Sequence variants of a nanobody modelled against TsaE

The target was the bacterial tRNA threonylcarbamoyladenosine biosynthesis protein TsaE.

Target sequence: MEHSITIKDTADLDRAAGEFLKEIGERRLIAFYAPMGAGKTTFTTAICRRLGVADPVCSPTFTIVNEYVSADGEPVYHFDFYRITKPSEAIDIGLDDYLYSGSLCLMEWPENIEELLPEETLKVHIRVNPDFSRTVFWED

Starting nanobody (VHH), numbered sequentially rather than by an antibody scheme: EVQLVESGGGLVQPGRSLTLSCAASGFISSFNGVGWYRQAPGKQRELVAAIEDGEITYADSVKGRFTISRDNAKNSIYLQMNSLRPEDTALYYCAAFSPEERRLYWGQGTQVTVSS

The predicted pose of the binder on its target:
């Protein structure tokens, strides 16, 4: 089954993040595939804000993982694998402990750790449309 | 090209303090993330503390005891280590990440040994 959400502009991000959270249901492992500049971090931030995360949200290109807490007290793990060139770098941060924790994992640049992703990981794509809107889409 | 050189390691008794320093040969102000990692014998290298885009992160095992700081004018990164424990014994590495180059720079490491 194919799913898509079109985001008209930055003012539409909150609506789109809410729809996304409803559509993913019980899934907790979310991998974002998109080119640089397509809005991965922007959409991740909107999701975190919708969950009531008060922490500053930024892409963890150096630390690889940031740990946030939602308004409900639930952990939210935000990954950026941009700098990863070897699987050992992800293993060094204890990636499996996060991925199998049951907590929400929002992953940027997942192609750099493709072989380490659990089979149940939801692969979400973002494309930039000709009118500069974004379409977030996935299959389940 | 940036080179990172750590200093300040040594042998100390439990409960004492050390300050590690990391001197950079290039401008670290252009790096989005800087930090300290450590590796104990037979263990994986782990993040100890980081500054990334103004946000500070500590490993749970060092929170409240260690403080990371950076002085861009001196091209230096520091790790103040208080209330040292034998479990803190490790080779400590300074690291800095350049997103523009997609390159992580490492120092050679400085040994910290906490033993009575």
């Amino acid at each position: 089954m194919e799913h898509s959400i079109t985001i008209k502009d930055t003012a539409d991000l909150d609506r789109a993040a809410g729809e996304f959270l409803k559509e993913i249901g019980e899934r907790r492992l979310i991998a974002f595939y998109a080119p640089m500049g397509a809005g991965k971090t922007t959409f991740t931030t909107a999701i975190c804000r919708r969950l009531g995360v008060a922490d500053p949200v930024c892409s963890p290109t150096f630390t690889i993982v940031n740990e946030y807490v939602s308004a409900d007290g639930e952990p939210v793990y935000h990954f950026d694998f941009y700098r990863i060139t070897k699987p050992s770098e992800a293993i060094d941060i204890g990636l499996d402990d996060y991925l199998y924790s049951g907590s929400l994992c929002l992953m940027e640049w997942p192609e750099n750790i493709e072989e380490l992703l659990p089979e149940e990981t939801l692969k979400v794509h973002i494309r930039v449309n000709p009118d500069f809107s974004r379409t977030v889409f996935w299959e389940d | 090209e940036v080179q990172l050189v750590e200093s300040g390691g040594g042998l100390v008794q439990p409960g004492r303090s050390l300050t590690l320093s990391c001197a950079a040969s290039g401008f670290i102000s252009s790096f989005n993330g800087v930090g300290w990692y450590r590796q104990a014998p037979g263990k994986q290298r782990e993040l100890v503390a980081a500054i990334e885009d103004g946000e500070i992160t500590y490993a749970d095992s060092v929170k409240g005891r260690f403080t990371i700081s950076r002085d861009n004018a001196k091209n230096s990164i520091y790790l103040q280590m208080n209330s040292l424990r034998p479990e803190d014994t490790a080779l400590y590495y300074c690291a800095a990440f350049s997103p523009e180059e997609r390159r992580l720079y490492w120092g050679q490491g400085t040994q910290v040994t906490v033993s009575s």

All structures and binding outcomes described here were predicted by computation, and none was measured in an experiment.

The first round introduced E52T/A95M into the nanobody. E52, in CDR2, lay against target P60, T61 and F62 and formed hydrogen bonds to the backbone of T61, F62 and T63 and to both threonine side chains. A95, in CDR3, rested on target F62. The variant was predicted to bind worse than the starting design, which remained the parent sequence. It could not be placed on the target with confidence. Threonine may have been a poor substitute for a carboxylate that accepted several hydrogen bonds, or methionine may have crowded target F62.

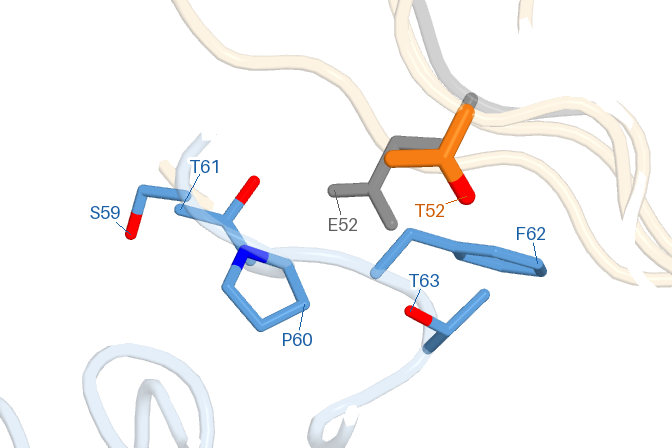
E52T laid onto the parent pose near target S59 to T63, with the old side chain in gray, the new one in orange and target residues in blue. Throughout, dashed lines are the polar contacts of just the one model drawn; the discussion ignores those that don't recur across predictions.

Round 2 tested G33R/E55L. G33 in CDR1 grazed target F62, while E55 in CDR2 contacted target P56. The predicted effect was negative, and the pair was dropped. No reliable pose emerged, but a long, charged arginine plausibly fitted badly where only a glycine had bordered the target's aromatic ring.

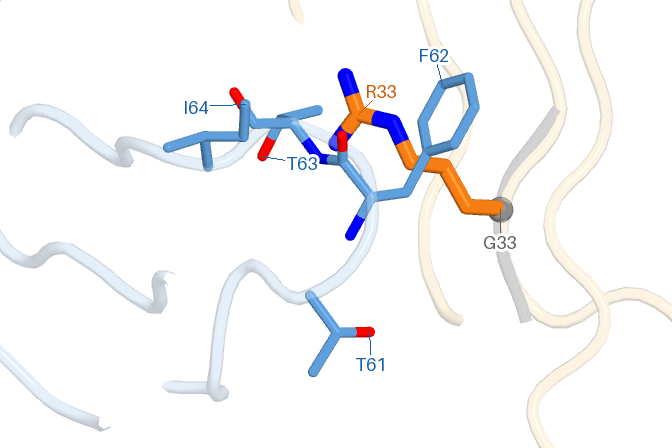
G33R superimposed on the parent pose, with target T61, F62, T63 and I64.

In round 3, F97D/R102K altered two CDR3 residues. F97 had contacted target T61, F62, Y82 and R83, and R102 had lain along target Y82 while hydrogen bonding to the backbone of Y82 and I84. This variant scored below the parent sequence, and its binding mode was uncertain. Aspartate would remove a broad nonpolar surface, and lysine, although still positive, lacks the guanidinium group with which arginine can bridge backbone carbonyls.

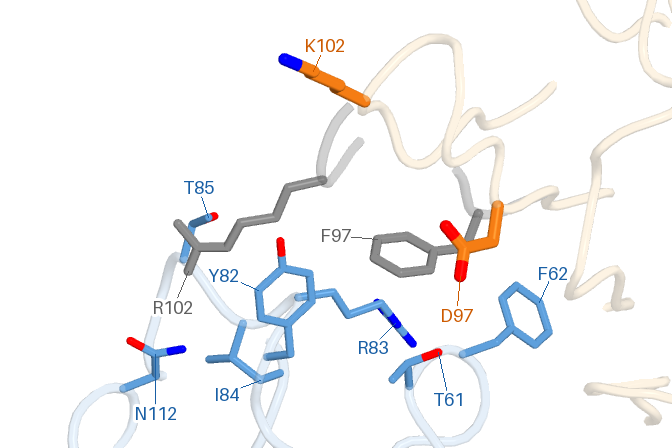
F97D/R102K overlaid on the parent pose, with target residues including T61, F62, Y82, R83 and I84.

Round 4 combined G33Y/D53E, at positions that made only marginal contact, G33 with target F62 and D53, in CDR2, with target S59. The mutations were predicted to destabilize the complex and were not kept. The model gave no dependable placement. A lack of room for tyrosine beside target F62 was one possible cause, although the longer acid at position 53 could also have contributed.

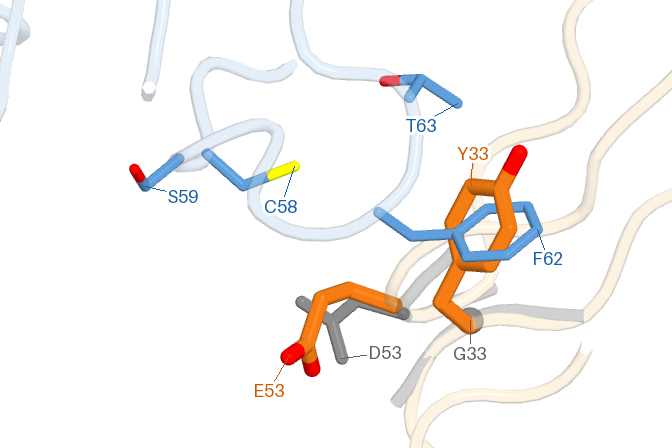
G33Y/D53E laid onto the parent pose beside target C58, S59, F62 and T63.

Round 5 introduced E55K/P99F. E55 had rested against target P56, and P99, in CDR3, had only brushed target Y82. The modelled interaction became much stronger, and this variant became the parent sequence. K55 now lay against target C58 and N66, while F99 contacted target M36, T61 and Y82 and used its own backbone to hydrogen bond to Y82. Two hydrogen bonds were lost, from binder N32 to target T61 and from binder E52 to the target T63 side chain. The added nonpolar packing of the phenyl ring may have outweighed these losses, but its share could not be separated from that of the lysine.

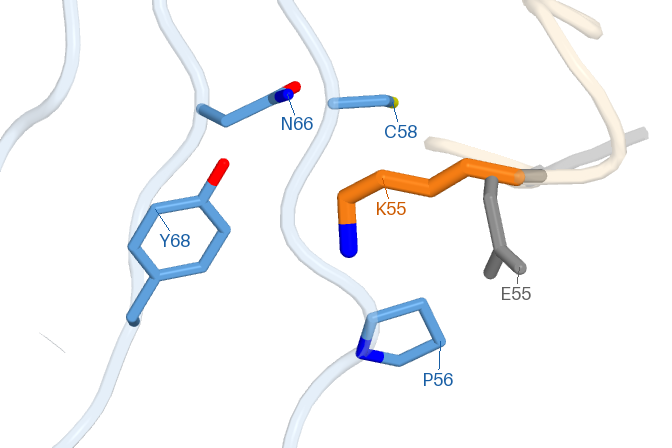
E55K with target P56, C58, N66 and Y68.

Round 6 applied F97L/F99Y to the new parent sequence. Both phenylalanines touched target T61 and Y82, with F97 also reaching F62 and R83, and F99 reaching M36. The variant was predicted to bind far worse and was discarded. Its contacts could not be assigned reliably. Leucine offers less flat surface than phenylalanine, and the tyrosine hydroxyl may have been hard to accommodate in the site beside target M36.

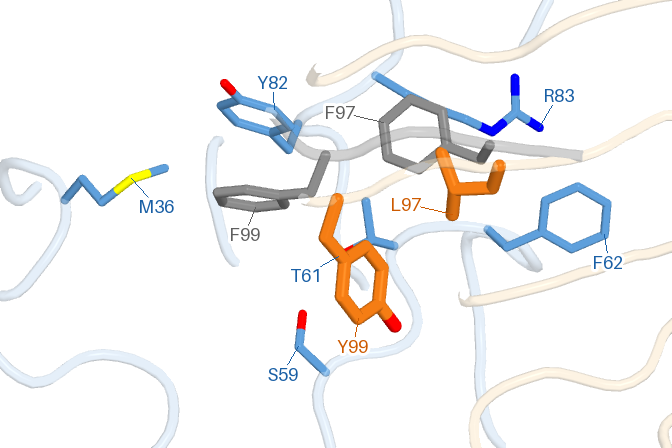
F97L/F99Y with target M36, S59, T61, F62, Y82 and R83.

In round 7, A95V/R102T replaced the alanine next to target F62 and the arginine that bonded to the backbone of target Y82 and I84. The predicted effect was strongly negative, so neither mutation was retained. No trustworthy pose was obtained. Threonine was probably too short to reach the same carbonyls, and the branched valine may have pressed into target F62.

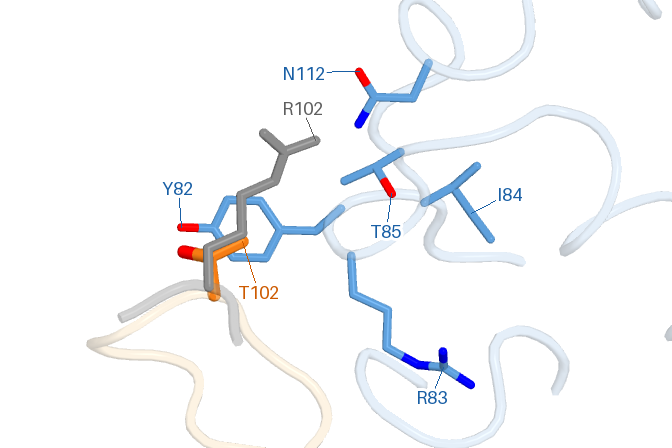
R102T overlaid on the parent pose near target Y82 to T85 and N112.

G35R/T57V followed in round 8. G35 in CDR1 lay just within reach of target F62, and T57 in CDR2 lightly touched target T63 and N66. The variant scored far below the parent sequence and had no well-defined position on the target. Arginine may have intruded into the space occupied by target F62, while valine removed a hydroxyl near two polar target residues.

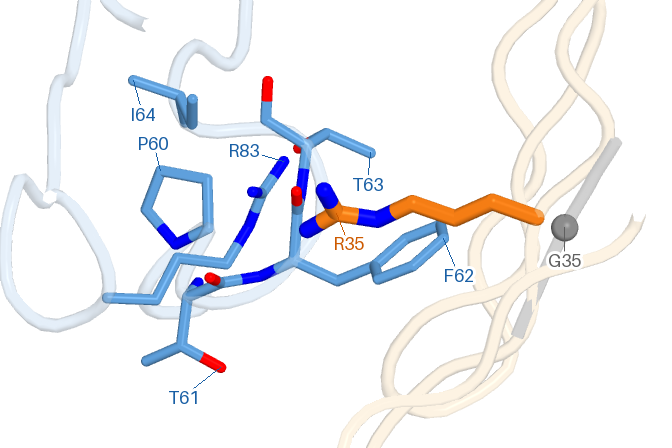
G35R superimposed on the parent pose, with target P60 to I64 and R83.

Round 9 examined G33P/F99L, changing the glycine at the edge of target F62 and the ring that met target M36, T61 and Y82. The modelled interaction weakened sharply, and the parent sequence was kept. With no reliable structure, the cause could only be inferred. Proline restricts the backbone and might have distorted CDR1, and leucine might have covered the three target residues less fully.

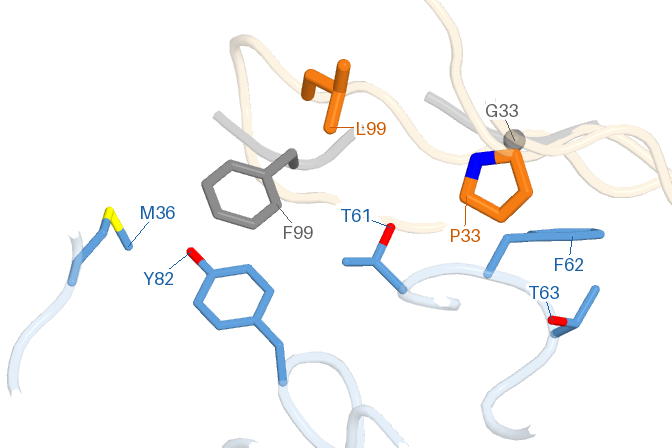
G33P/F99L laid onto the parent pose, with target M36, T61, F62, T63 and Y82.

Round 10 tested F97V/F99Y, again at the two CDR3 rings that shared target T61 and Y82. The pair was predicted to destabilize the complex greatly and was set aside. The binding mode was unresolved. Valine seemed unlikely to span the surface from target F62 to Y82, although F99Y, shared with round 6, could also have accounted for both results.

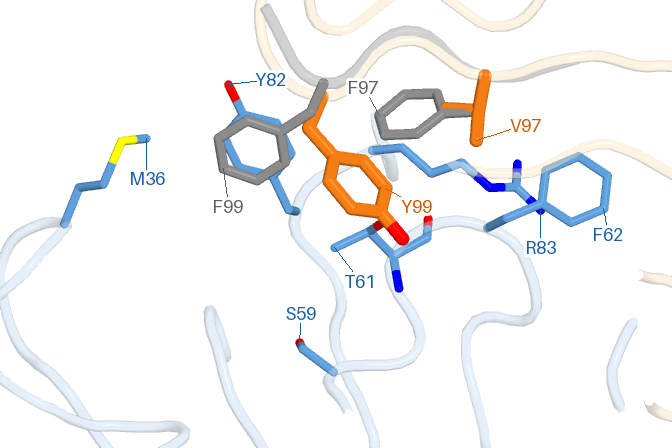
F97V/F99Y overlaid on the parent pose, with target M36, S59, T61, F62, Y82 and R83.

In round 11, E52Y/R102T changed the two side chains that hydrogen bonded to the target backbone, E52 at target T61 to T63 and R102 at target Y82 and I84. Predicted binding was far worse than for the parent sequence, and the nanobody could not be positioned with any certainty. Neither a bulky neutral ring nor a short threonine was likely to reproduce the original bonds, so both polar anchors may have been lost together.

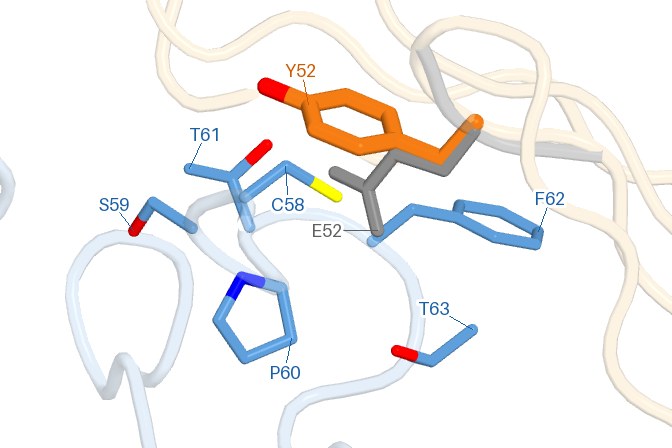
E52Y superimposed on the parent pose along target C58 to T63.

Round 12 introduced D53Y/F97D. In the current parent sequence, D53 rested on target C58, and F97 lay among target T61, F62, Y82 and R83. A large negative effect was predicted, and the mutations were not carried forward. No dependable contacts could be read from the model. As in round 3, burying a carboxylate between aromatic target residues would probably be costly, even with target R83 nearby. The role of the tyrosine was unclear.

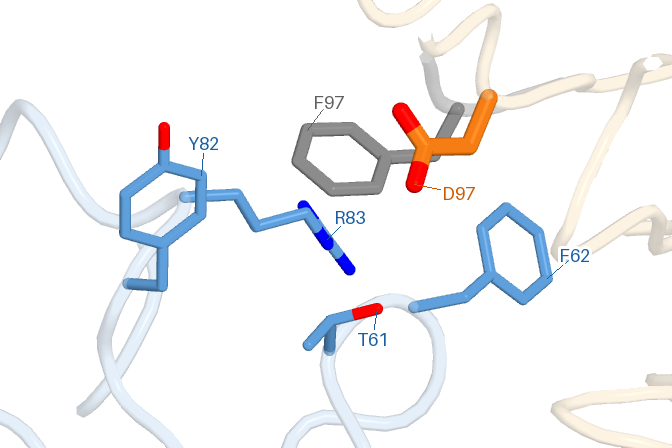
F97D laid onto the parent pose among target T61, F62, Y82 and R83.

The mutations in round 13 were F99Y/L104Y. F99 had contacted target M36, T61 and Y82, and L104, also in CDR3, had leaned on target F62. The variant scored well below the parent sequence, by a large margin, and its pose was uncertain. Tyrosine at position 104 may have been too bulky beside target F62. F99Y had now appeared with three different partners, which cast suspicion on its hydroxyl without isolating it.

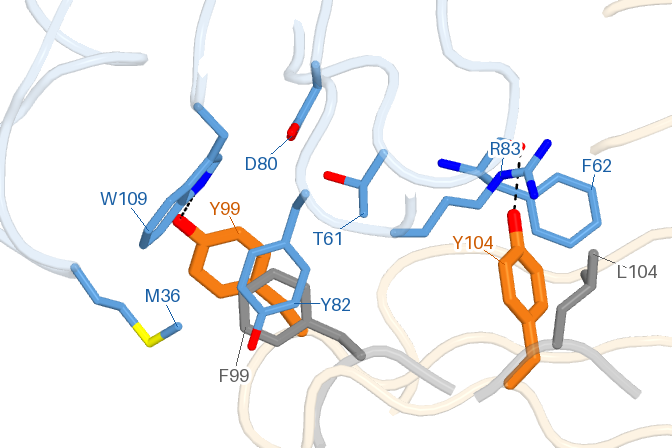
F99Y/L104Y with target M36, T61, F62, D80, Y82, R83 and W109.

Round 14 altered two neighbours of target F62 through G33M/L104E, the glycine having touched the ring faintly and the leucine more fully. The modelled interaction became much weaker, and both mutations were dropped. No convincing arrangement of the complex was found. Glutamate would put a charge against a nonpolar ring, and methionine would need room that position 33 may not have had.

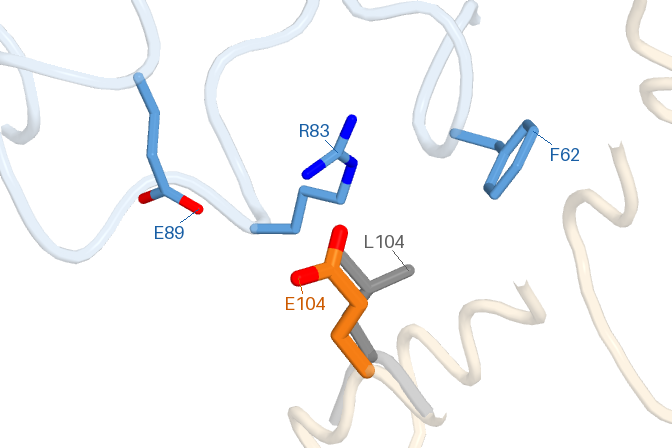
L104E overlaid on the parent pose near target F62, R83 and E89.

Round 15 paired D53N/F97L, replacing the aspartate on target C58 and the phenylalanine on target T61, F62, Y82 and R83. The variant was predicted to bind worse and was not adopted. N53 only grazed target S59, and L97 kept target T61, F62 and R83 but lost Y82. Binder R102 also lost its hydrogen bond to the target I84 backbone. Leucine thus appeared to fill the site only partly. Because the same leucine had accompanied a larger decline in round 6, F99Y had probably contributed there.

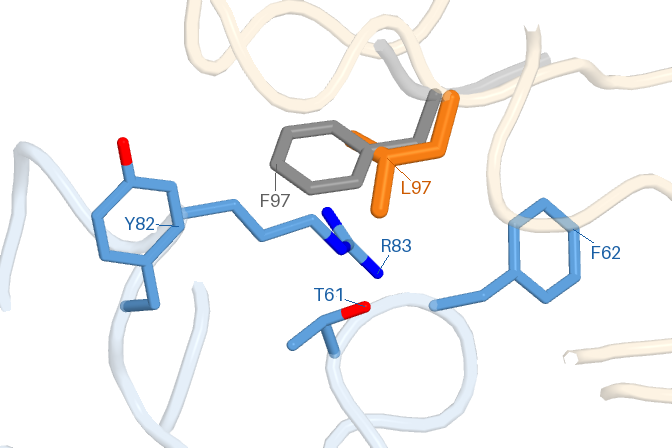
F97L with target T61, F62, Y82 and R83.

In round 16, G33V/F97V placed valine both at the glycine bordering target F62 and at the ring spanning target T61, F62, Y82 and R83. The pair was predicted to destabilize the complex severely, leaving the parent sequence unchanged. The model settled on no reliable pose. Valine may have been too large for the first site and too small for the second.

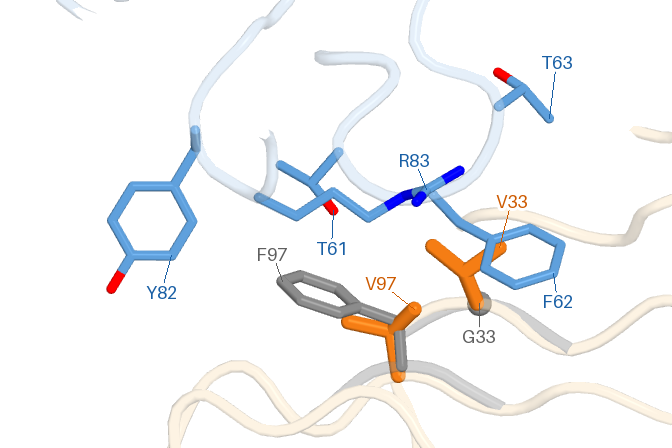
G33V/F97V superimposed on the parent pose, with target T61, F62, T63, Y82 and R83.

Round 17 tested E52D/D53S in CDR2. E52 had contacted target P60, T61 and F62, with hydrogen bonds to the backbone of T61 to T63 and the side chain of T61, and D53 had rested on target C58. The variant was predicted to bind better and became the parent sequence. D52 kept all three backbone bonds, lay against target P60, F62 and T63, and bonded to the side chain of T63 instead of T61. S53 stayed on target C58, while binder framework residue L47 lost contact with target T63. The shorter acid may have fitted the loop more neatly, or removing the adjacent negative charge may have helped.

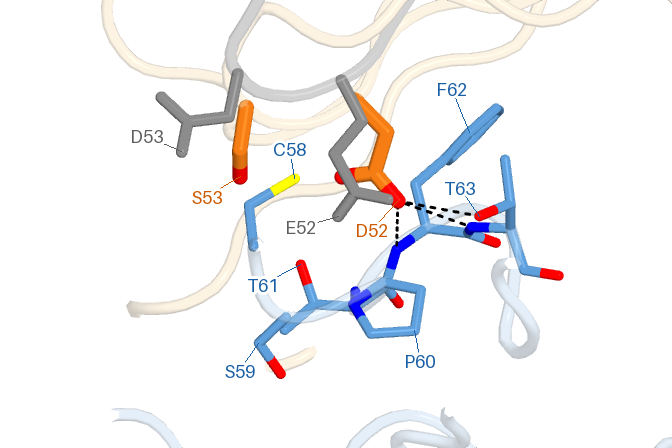
E52D/D53S alongside target C58 to T63.

Round 18 introduced D52P/F99L, at the aspartate bonded to the backbone of target T61 to T63 and the phenylalanine touching target M36, T61 and Y82. The predicted effect was strongly negative, and the pair was rejected. The variant's placement was unreliable. A proline side chain cannot accept hydrogen bonds, which probably released the target loop, and leucine may have reduced packing at position 99.

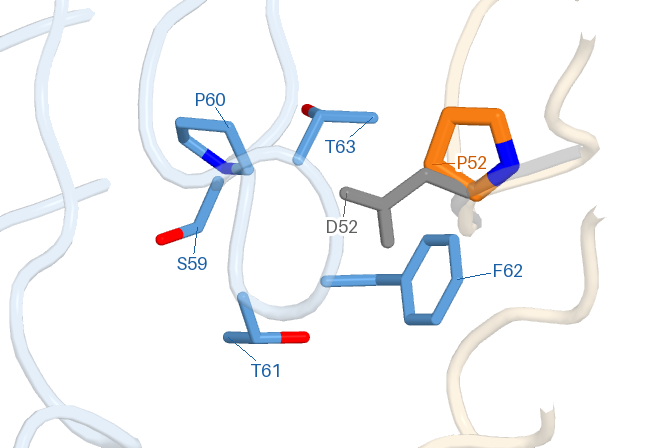
D52P laid onto the parent pose near target S59 to T63.

The highest-ranked design overall was that of round 17, which carried E52D/D53S/E55K/P99F. It was predicted to bind far better than the starting nanobody, with moderate confidence in the modelled interface.

Final sequence: EVQLVESGGGLVQPGRSLTLSCAASGFISSFNGVGWYRQAPGKQRELVAAIDSGKITYADSVKGRFTISRDNAKNSIYLQMNSLRPEDTALYYCAAFSFEERRLYWGQGTQVTVSS

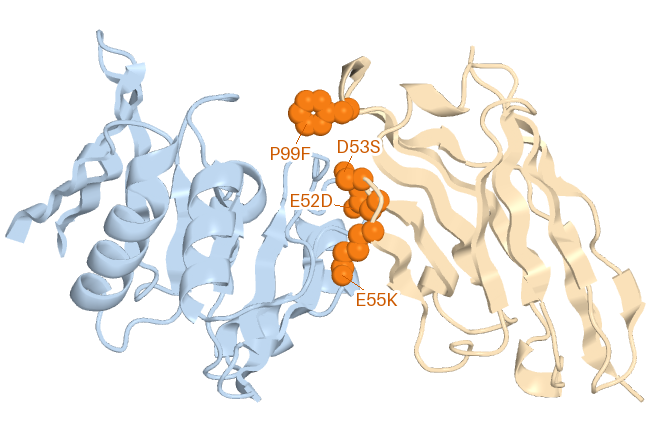
The whole final complex, with the target in pale blue, the binder in pale orange and the side chains of E52D/D53S/E55K/P99F as orange spheres.

Taken together, the predictions favored a binder that enclosed target F62 and held the backbone of two target loops. Binder Y37, A50, A95, F97 and L104 formed a largely nonpolar surround for that ring, and phenylalanines at positions 97 and 99 extended the packing over target T61, Y82, R83 and M36. A carboxylate at binder position 52, best as aspartate alongside S53, engaged the backbone of target T61 to T63, and arginine at position 102 engaged that of target Y82 and I84. Binder S53 and K55 added contacts at target C58, with the lysine also reaching N66.

Because mutations were always made in pairs, preferences at single positions remained inferences. With that limit, the predictions favored keeping glycine at binder positions 33 and 35, alanine at 95 and leucine at 104, and avoiding extra bulk or charge around target F62. They also argued against smaller side chains at binder position 97, leucine or tyrosine at 99, loss of the acid at 52, and replacement of the arginine at 102, even by lysine.